Engineer: The target is a heavy-metal-associated domain-containing protein from Bacteroidota: MGFLENNLIPSTHGMVFTINTENEKDRQKVKQILSKMPEVEHVKFNTAVYPNEMSVNTNEVLTVEELQKALIPHRFHALRKTLTGL

The starting binder is an antibody Fv: VH: EVQLQQSGPGLVKPSQTLSLTCAISGDSVSNTKHEWNWIRQSPSRGLEWLGRTFYWLRWWNDYAVSVKSRITINPDTSKNQFSLQLNSVTPEDTAVYYCARLSLQRTPDTSYFAMDVWGQGTMVTVSS VL: QAVVTQPASVSGSPGQSITISCTGTSSDVFDYDYVSWYQQHPGKAPKLIIYEVSKRASGISYRFSGSKSGNTASLTISGLQAEDEANYYCSSTPGESSFGGGTKVTVL

In silico complex, binder last:
């Protein structure tokens, strides 16, 4: 809805997504796809949970839609994880 | 085995809504490893992908840019089917319409990243 | 328009081998192995014959083979038979504009 919900902004923590990766080959493929995007700095995964979580750090503003469009042809679906109060 | 059975009217008047249904047997429309597509074919354009619906955590849709403003694809889990609605049709929408399953599984009974099951096709003519 | 191109027609005599090309319009079209081929006889729905570049769908004759080299995918039909006369479509990564324009195979 708002700018921050629809855009990855450079930050120390990155933006966290739920993603449908199921094995290391999937995760390496996602890293490969996203590394072609000049705005993407690095990609990390939390595989201790299912569905897996992916953290994306950027060096420029990148829309969530652009990130999703890079992944969708390969049938990887990234859903922004909503943070709840701790 | 897995079969897709199409239904819907074959004649639609210009400016009206084209509405088709694809019934699934042997699989579930909510199967997270499969995607449910509509494709059309005319003599002048060959095969043209229109869009898909699929389930992962929630329902998702993806539509061809050429029809995005006019198309809706809806799943119906209770009837195990999915539908196509194309609004404001013109004679250029005259085609044979197919539903098809895209499989994302590698099993002996599936074909990975391919339209491995097709409906029989529905000839739709848009004419006054 | 389509991200791949195919010849409009290919012909051959019974028993010969023919090859249908499917060339990407840009160099990255075939970076991944999501190539499929479909056979369509007149009045019938398309039928999957090859997926993942070179794998035959269930029940498909070994006379059909697929390959990819650089920015071109190829379908080869060996031992050409009358029933192979049909239209053949390649597809890149499934989605908008992924289907080629089709190739009509004529058996002489």
């Amino acid at each position: 809805m708002g700018f921050l919900e629809n855009n990855l902004i450079p930050s120390t923590h990155g933006m966290v997504f739920t993603i449908n990766t199921e094995n290391e080959k999937d995760r390496q493929k996602v890293k490969q796809i996203l590394s072609k995007m000049p705005e993407v700095e690095h990609v990390k995964f939390n595989t201790a949970v299912y569905p897996n979580e992916m953290s994306v750090n950027t060096n420029e503003v990148l829309t969530v839609e652009e990130l999703q469009k890079a992944l969708i042809p390969h049938r990887f679906h990234a859903l922004r994880k909503t943070l709840t109060g701790l | 085995e897995v079969q897709l059975q199409q239904s819907g009217p074959g004649l639609v008047k210009p400016s009206q809504t084209l509405s088709l249904t694809c019934a699934i047997s042997g699989d579930s429309v909510s199967n997270t490893k499969h995607e449910w597509n509509w494709i059309r074919q005319s003599p002048s354009r060959g095969l043209e992908w229109l869009g898909r619906t699929f389930y992962w955590l929630r329902w998702w849709n993806d539509y061809a840019v050429s029809v995005k403003s006019r198309i809706t694809i809806n799943p119906d889990t209770s009837k195990n089917q999915f539908s196509l609605q194309l609004n404001s049709v013109t004679p250029e929408d005259t085609a044979v319409y197919y539903c098809a399953r895209l499989s994302l599984q590698r099993t002996p009974d599936t074909s990975y990243f391919a339209m491995d099951v097709w409906g029989q096709g529905t000839m739709v003519t848009v004419s006054s | 328009q389509a991200v791949v191109t195919q010849p409009a027609s290919v012909s051959g005599s019974p028993g010969q081998s023919i090859t249908i090309s499917c060339t990407g319009t840009s160099s990255d079209v075939f970076d991944y192995d999501y190539v499929s081929w479909y056979q369509q006889h007149p009045g019938k729905a398309p039928k999957l014959i090859i997926y993942e570049v070179s794998k035959r769908a269930s029940g498909i004759s070994y006379r059909f083979s697929g390959s990819k080299s650089g920015n071109t995918a190829s379908l080869t039909i060996s031992g050409l038979q009358a029933e192979d006369e049909a239209n053949y479509y390649c597809s890149s990564t499934p989605g908008e504009s992924s289907f080629g324009g089709g190739t009509k195979v004529t058996v002489l």

How does it sit?

Analyst: Every structure here is a computed model, and every outcome a prediction rather than a measurement. HC and LC mark the binder's heavy and light chains, each numbered sequentially; unmarked residues are the target's.

The site centres on Arg75. HC Glu35 forms a salt bridge with it, HC Leu104 and HC Phe113 lie against it, and the backbone of LC Pro94 hydrogen-bonds to it. HC Arg52 sits close despite their shared charge. In CDR-H2, HC Trp56 covers Thr18, Ile19, Asn20, Pro51 and His77, while HC Leu57 and HC Arg58 meet Leu79. LC Tyr32 rests on Lys29 and His74.

Engineer: Would you expect HC Arg52Glu with HC Trp56Asn to help engagement?

Analyst: No, they should hinder it greatly. The variant cannot be placed reliably, so its contacts are unknown. Glutamate looks suited to Arg75, but asparagine is probably too small to cover the tryptophan's patch. Either substitution could be responsible.

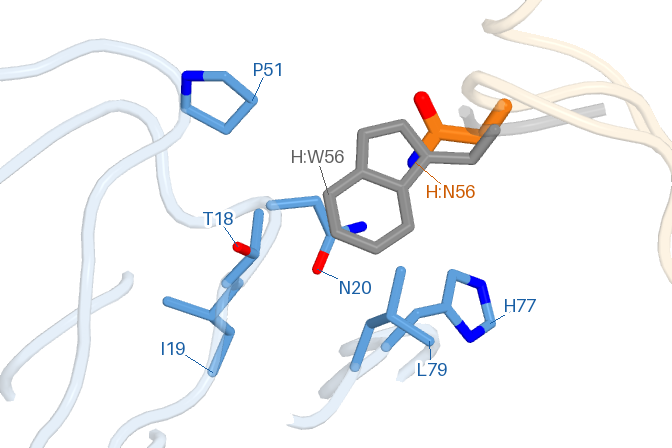
HC Trp56Asn overlaid on the parent's pose near Thr18, Asn20 and His77, with the old side chain gray, the new orange and the target blue. Only one of the repeated predictions is pictured each time, with dashes for its possible hydrogen bonds; the text follows the consensus of the predictions, so the two can differ.

Engineer: My colleague wonders how HC Leu102Ile with LC Pro94Trp compares with the parent. Your opinion?

Analyst: It is predicted to bind far more poorly, with no dependable pose. Both original residues border Arg75. A bulky tryptophan might crowd that spot, though the two effects cannot be separated.

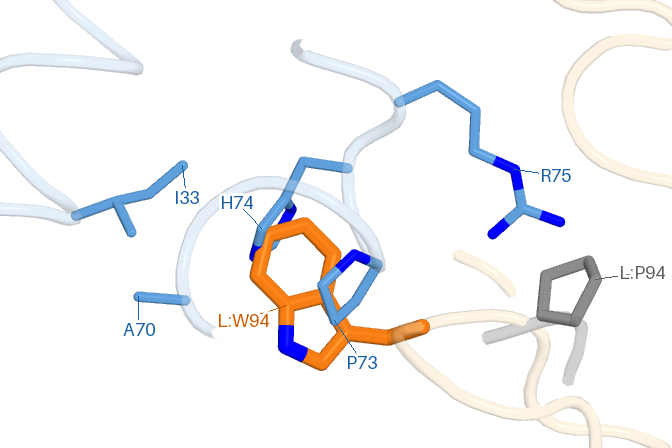
LC Pro94Trp overlaid on the parent's pose near Pro73, His74 and Arg75.

Engineer: Evaluate HC Phe54Thr against the parent.

Analyst: It probably outperforms it by a wide margin, and becomes the parent. The phenyl ring lies against His77, whereas threonine only grazes it. HC Arg52 now hydrogen-bonds to His77, HC Trp60 meets Ile72 and HC Leu102 meets Arg75, although HC Arg58 eases off Leu79. The smaller side chain seems to let its neighbours settle onto the target.

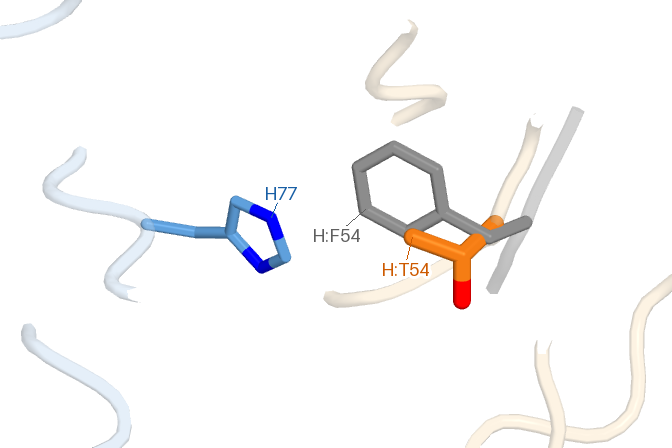
HC Phe54Thr beside His77.

Engineer: How should HC His34Ala with HC Gln105Leu rank?

Analyst: Above the parent in predicted binding, so both carry forward. Neither position, in CDR-H1 and CDR-H3 respectively, holds a steady target contact before or after, so the contacts do not explain the gain.

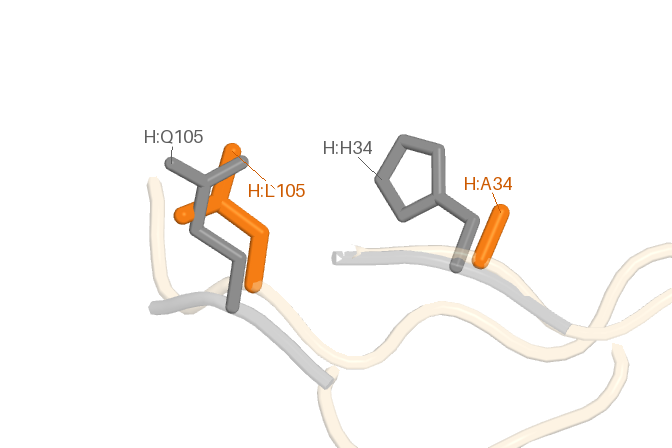
HC His34Ala and HC Gln105Leu, with no target residue close enough to draw.

Engineer: Should HC Arg58Val with LC Asp31Glu help?

Analyst: No, the pair is expected to hinder engagement. Valine rests on Leu79, and the longer glutamate trades a backbone hydrogen bond to Lys25 for a hydrogen bond to Gln32 and a salt bridge with Lys36. But the pose shifts, and HC Arg52 loses its bond to the Ile72 backbone and its packing against Arg75. Those losses may outweigh the local gains.

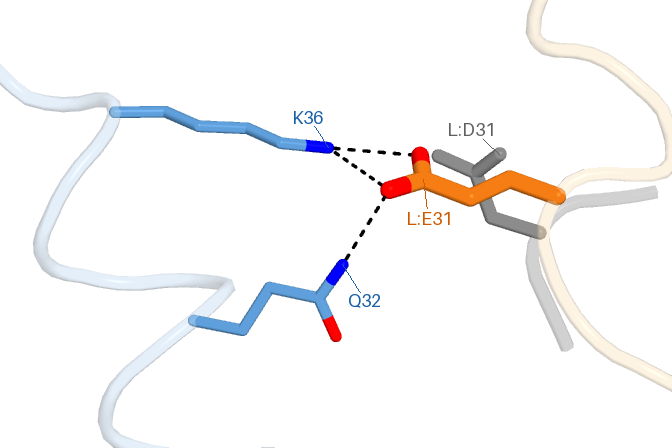
LC Asp31Glu near Gln32 and Lys36, with the parent overlaid on the new pose.

Engineer: What should I tell my colleague about HC Asn61Gly, HC Leu102Val and LC Gly95Asn together?

Analyst: That predicted binding is poorer. The new asparagine hydrogen-bonds to Arg75 and the Pro73 backbone, while the new glycine still only brushes Ile72 and valine loses a faint touch on Arg75. Hydrogen bonds to His77, Lys25 and Asp26 disappear elsewhere, plausibly costing more than the new ones supply.

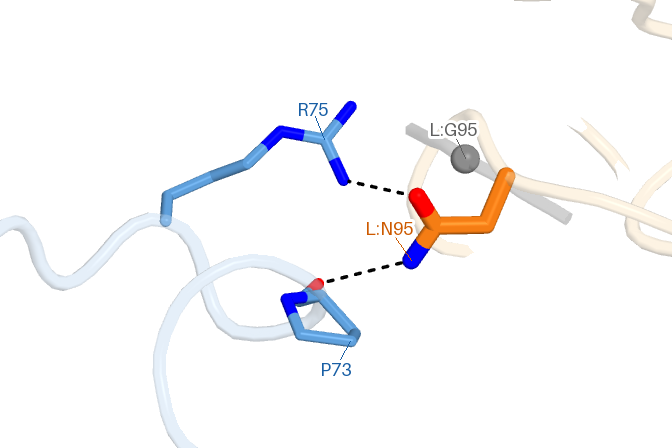
LC Gly95Asn beside Pro73 and Arg75.

Engineer: Evaluate HC Arg52Glu with HC Arg58Lys.

Analyst: It probably underperforms the parent severely, and no reliable pose emerges. Lysine is a conservative change at a marginal contact, so suspicion falls on losing HC Arg52. That arginine hydrogen-bonds to His77 and the Ile72 backbone, and glutamate has neither its reach nor its donor groups. Still, no step isolates it.

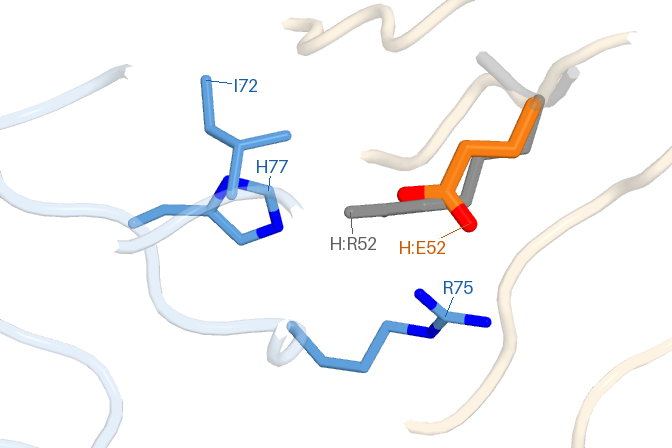
HC Arg52Glu near Ile72, Arg75 and His77.

Engineer: Where do HC Arg58Gln, HC Thr110Gly and LC Pro94Asp rank together?

Analyst: Above the parent, by prediction, and all three are kept. Glutamine settles against Leu79, and the glycine backbone hydrogen-bonds to Asn23, where threonine has no steady contact. Aspartate exchanges proline's backbone bond to Arg75 for a salt bridge with Lys29 and a hydrogen bond to His74, suiting this basic patch.

HC Arg106 also engages, lying on Glu22, pairing with Asp26 and bonding to the Arg75 backbone, while HC Arg52 loses its bond to His77. Glycine's flexibility may help CDR-H3 fit, but the credit belongs to the set.

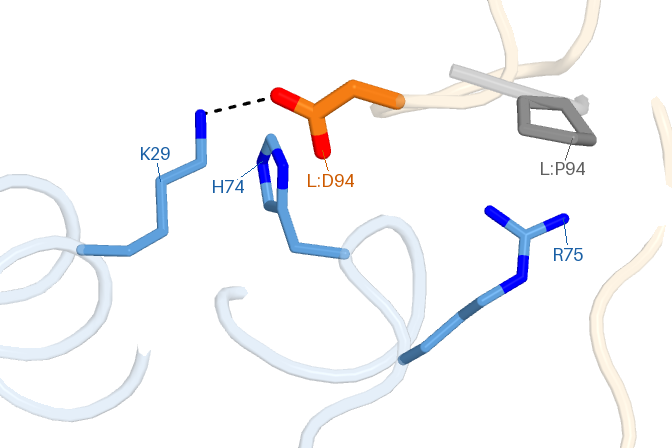
LC Pro94Asp near Lys29, His74 and Arg75, with the previous parent overlaid on the new pose.

Engineer: Would you expect HC Ser111Asn to help?

Analyst: No, modelled engagement seems unaffected, so the parent stays. Both small polar residues hydrogen-bond to Asn23 and Asp26, apparently doing the same job.

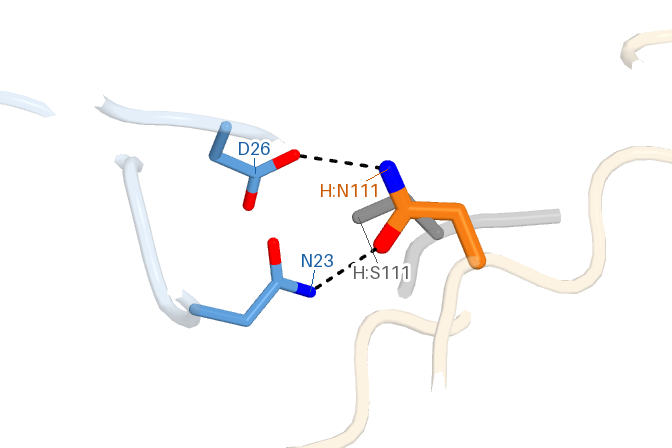
HC Ser111Asn beside Asn23 and Asp26.

Engineer: My colleague asks about HC Pro108Ser with HC Asp109Asn. Your view?

Analyst: Predicted binding is comparable, and neither is kept. Serine, like proline, only skims Asn23. Asparagine gives up a backbone hydrogen bond to Lys25, suggesting that this bond matters little.

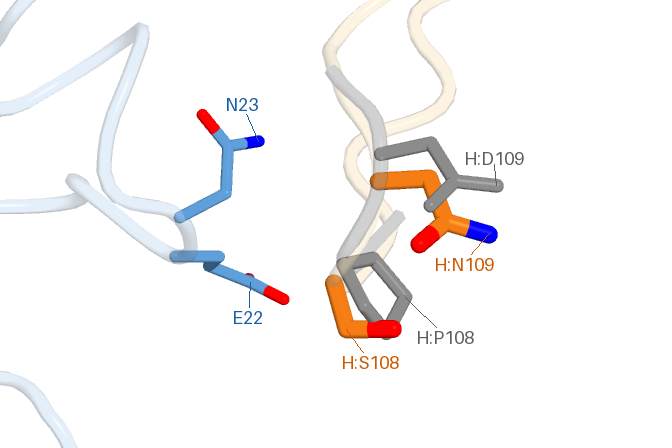
HC Pro108Ser and HC Asp109Asn near Glu22 and Asn23.

Engineer: Assess HC Asp109Gln with LC Tyr32Asp.

Analyst: It probably matches the parent, which stays. Glutamine lets go of Lys25. The new aspartate remains against Lys29 and adds a salt bridge to it, but lacks tyrosine's hydrogen bond to Gln32, and LC Ser97 loses its bond to Arg75. Gains and losses may cancel.

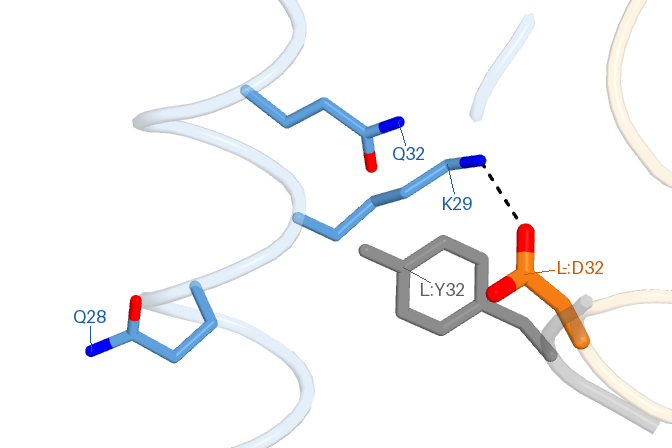
LC Tyr32Asp near Gln28, Lys29 and Gln32.

Engineer: How should HC Phe113Tyr rank?

Analyst: Level with the parent in predicted binding, so phenylalanine stays. Either ring lies against Arg75, a common pairing for arginine, and the hydroxyl adds no evident contact.

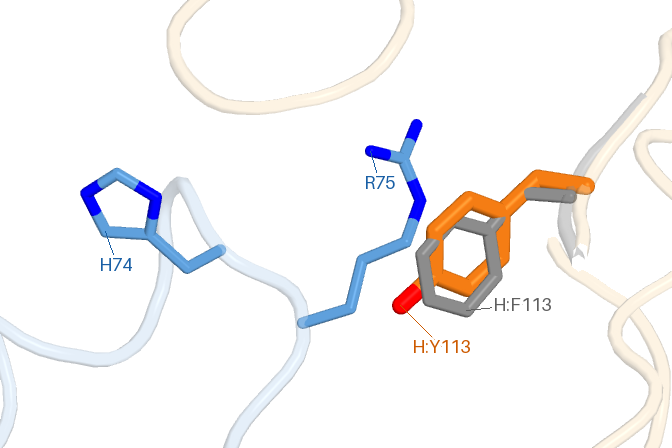
HC Phe113Tyr beside His74 and Arg75.

Engineer: Would HC Gly110Arg, LC Asp94Pro and LC Gly95Ser help together?

Analyst: No, they should hinder engagement. Arginine loses glycine's backbone bond to Asn23. Proline rests on Pro73 and His74 but forfeits the Lys29 salt bridge and His74 hydrogen bond, and serine loses the backbone bond to Pro73. Packing apparently fails to replace these polar links, though each substitution's share is unknown.

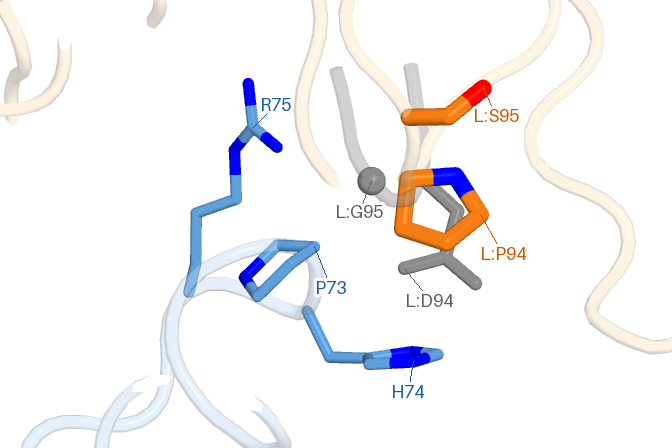
LC Asp94Pro and LC Gly95Ser near Pro73, His74 and Arg75, with the parent overlaid on the new pose.

Engineer: And your opinion, for my colleague, of HC Trp56His with LC Gly95Tyr?

Analyst: It is predicted to bind far more poorly than the parent. Histidine retains only Asn20 from the tryptophan's broad patch. Tyrosine merely grazes Pro73 and His74, without glycine's backbone bond. Both losses could contribute.

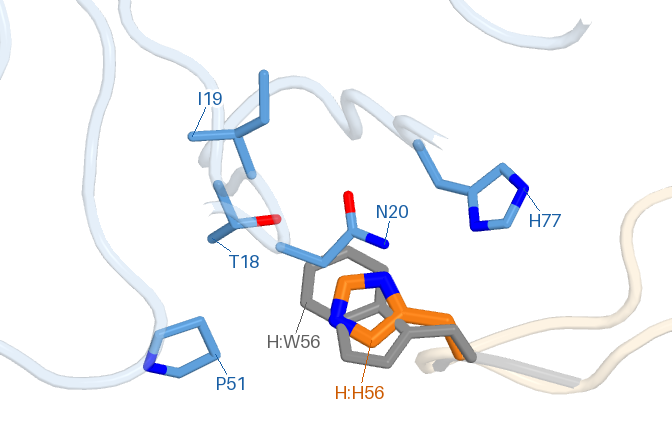
HC Trp56His near Thr18, Ile19, Asn20, Pro51 and His77.

Engineer: Evaluate HC Leu57Gly, HC Leu104Phe and HC Arg106Glu together.

Analyst: They probably underperform the parent. Phenylalanine gains packing against Arg75, but glycine hardly reaches Leu79. Glutamate keeps none of the arginine's contacts: the Asp26 salt bridge, bonds to the Asn20 and Arg75 backbones, and packing against Glu22 and Phe76. Repulsion from this acidic patch is a likely contributor.

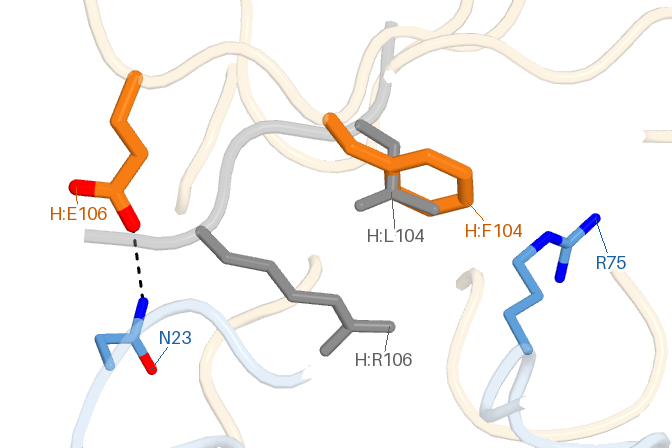
HC Arg106Glu and HC Leu104Phe near Asn23 and Arg75, with the parent overlaid on the new pose.

Engineer: How should HC Trp56Val rank?

Analyst: Far below the parent in predicted binding. Valine keeps His77 but leaves Thr18, Ile19, Asn20 and Pro51. This step isolates the position, and suggests that hydrophobicity is insufficient without the indole's breadth.

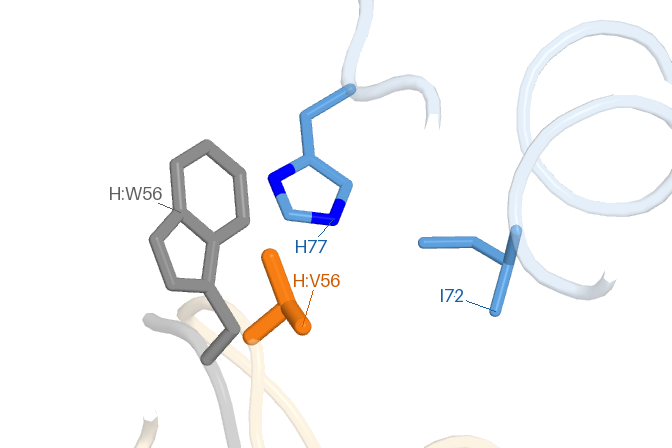
HC Trp56Val near Ile72 and His77, with the parent overlaid on the new pose.

Engineer: Which design is best overall?

Analyst: The parent from the eighth step, with a confidently modelled interface and far better predicted binding than the start. It carries HC His34Ala, HC Phe54Thr, HC Arg58Gln, HC Gln105Leu, HC Thr110Gly and LC Pro94Asp: VH: EVQLQQSGPGLVKPSQTLSLTCAISGDSVSNTKAEWNWIRQSPSRGLEWLGRTTYWLQWWNDYAVSVKSRITINPDTSKNQFSLQLNSVTPEDTAVYYCARLSLLRTPDGSYFAMDVWGQGTMVTVSS VL: QAVVTQPASVSGSPGQSITISCTGTSSDVFDYDYVSWYQQHPGKAPKLIIYEVSKRASGISYRFSGSKSGNTASLTISGLQAEDEANYYCSSTDGESSFGGGTKVTVL

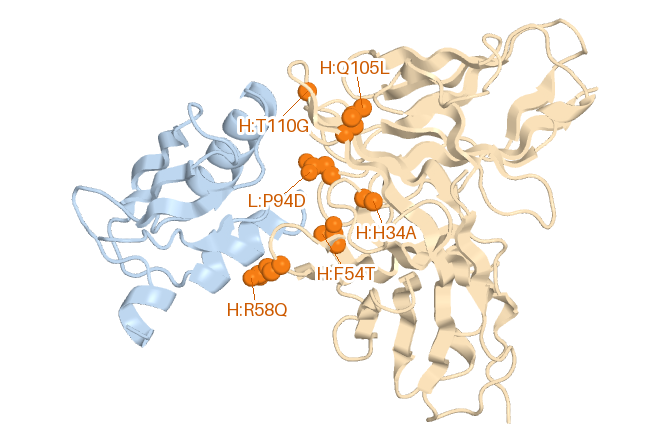
The final complex, with the target pale blue, the binder pale orange and side chains that differ from the start as orange spheres.

Engineer: What does this target want from a binder?

Analyst: Most clearly, the predictions favor a broad aromatic at HC 56 and a small residue such as threonine at HC 54, which seems to let HC Trp60 reach Ile72. Around Arg75, the favored design keeps HC Glu35 and a ring at HC 113, either phenylalanine or tyrosine. Serine or asparagine serves at HC 111.

Less certainly, since these substitutions come in groups, they favor HC Arg106 facing Asp26, LC Asp94 facing Lys29, and glycines at HC 110 and LC 95, whose backbones bond to the target. HC 108, HC 109 and LC 32 appear tolerant.

They argue against shrinking HC Trp56, putting glutamate at HC 52 or HC 106, and placing bulky rings at LC 94 or LC 95. Weigh any new contact against what the rest of the interface gives up.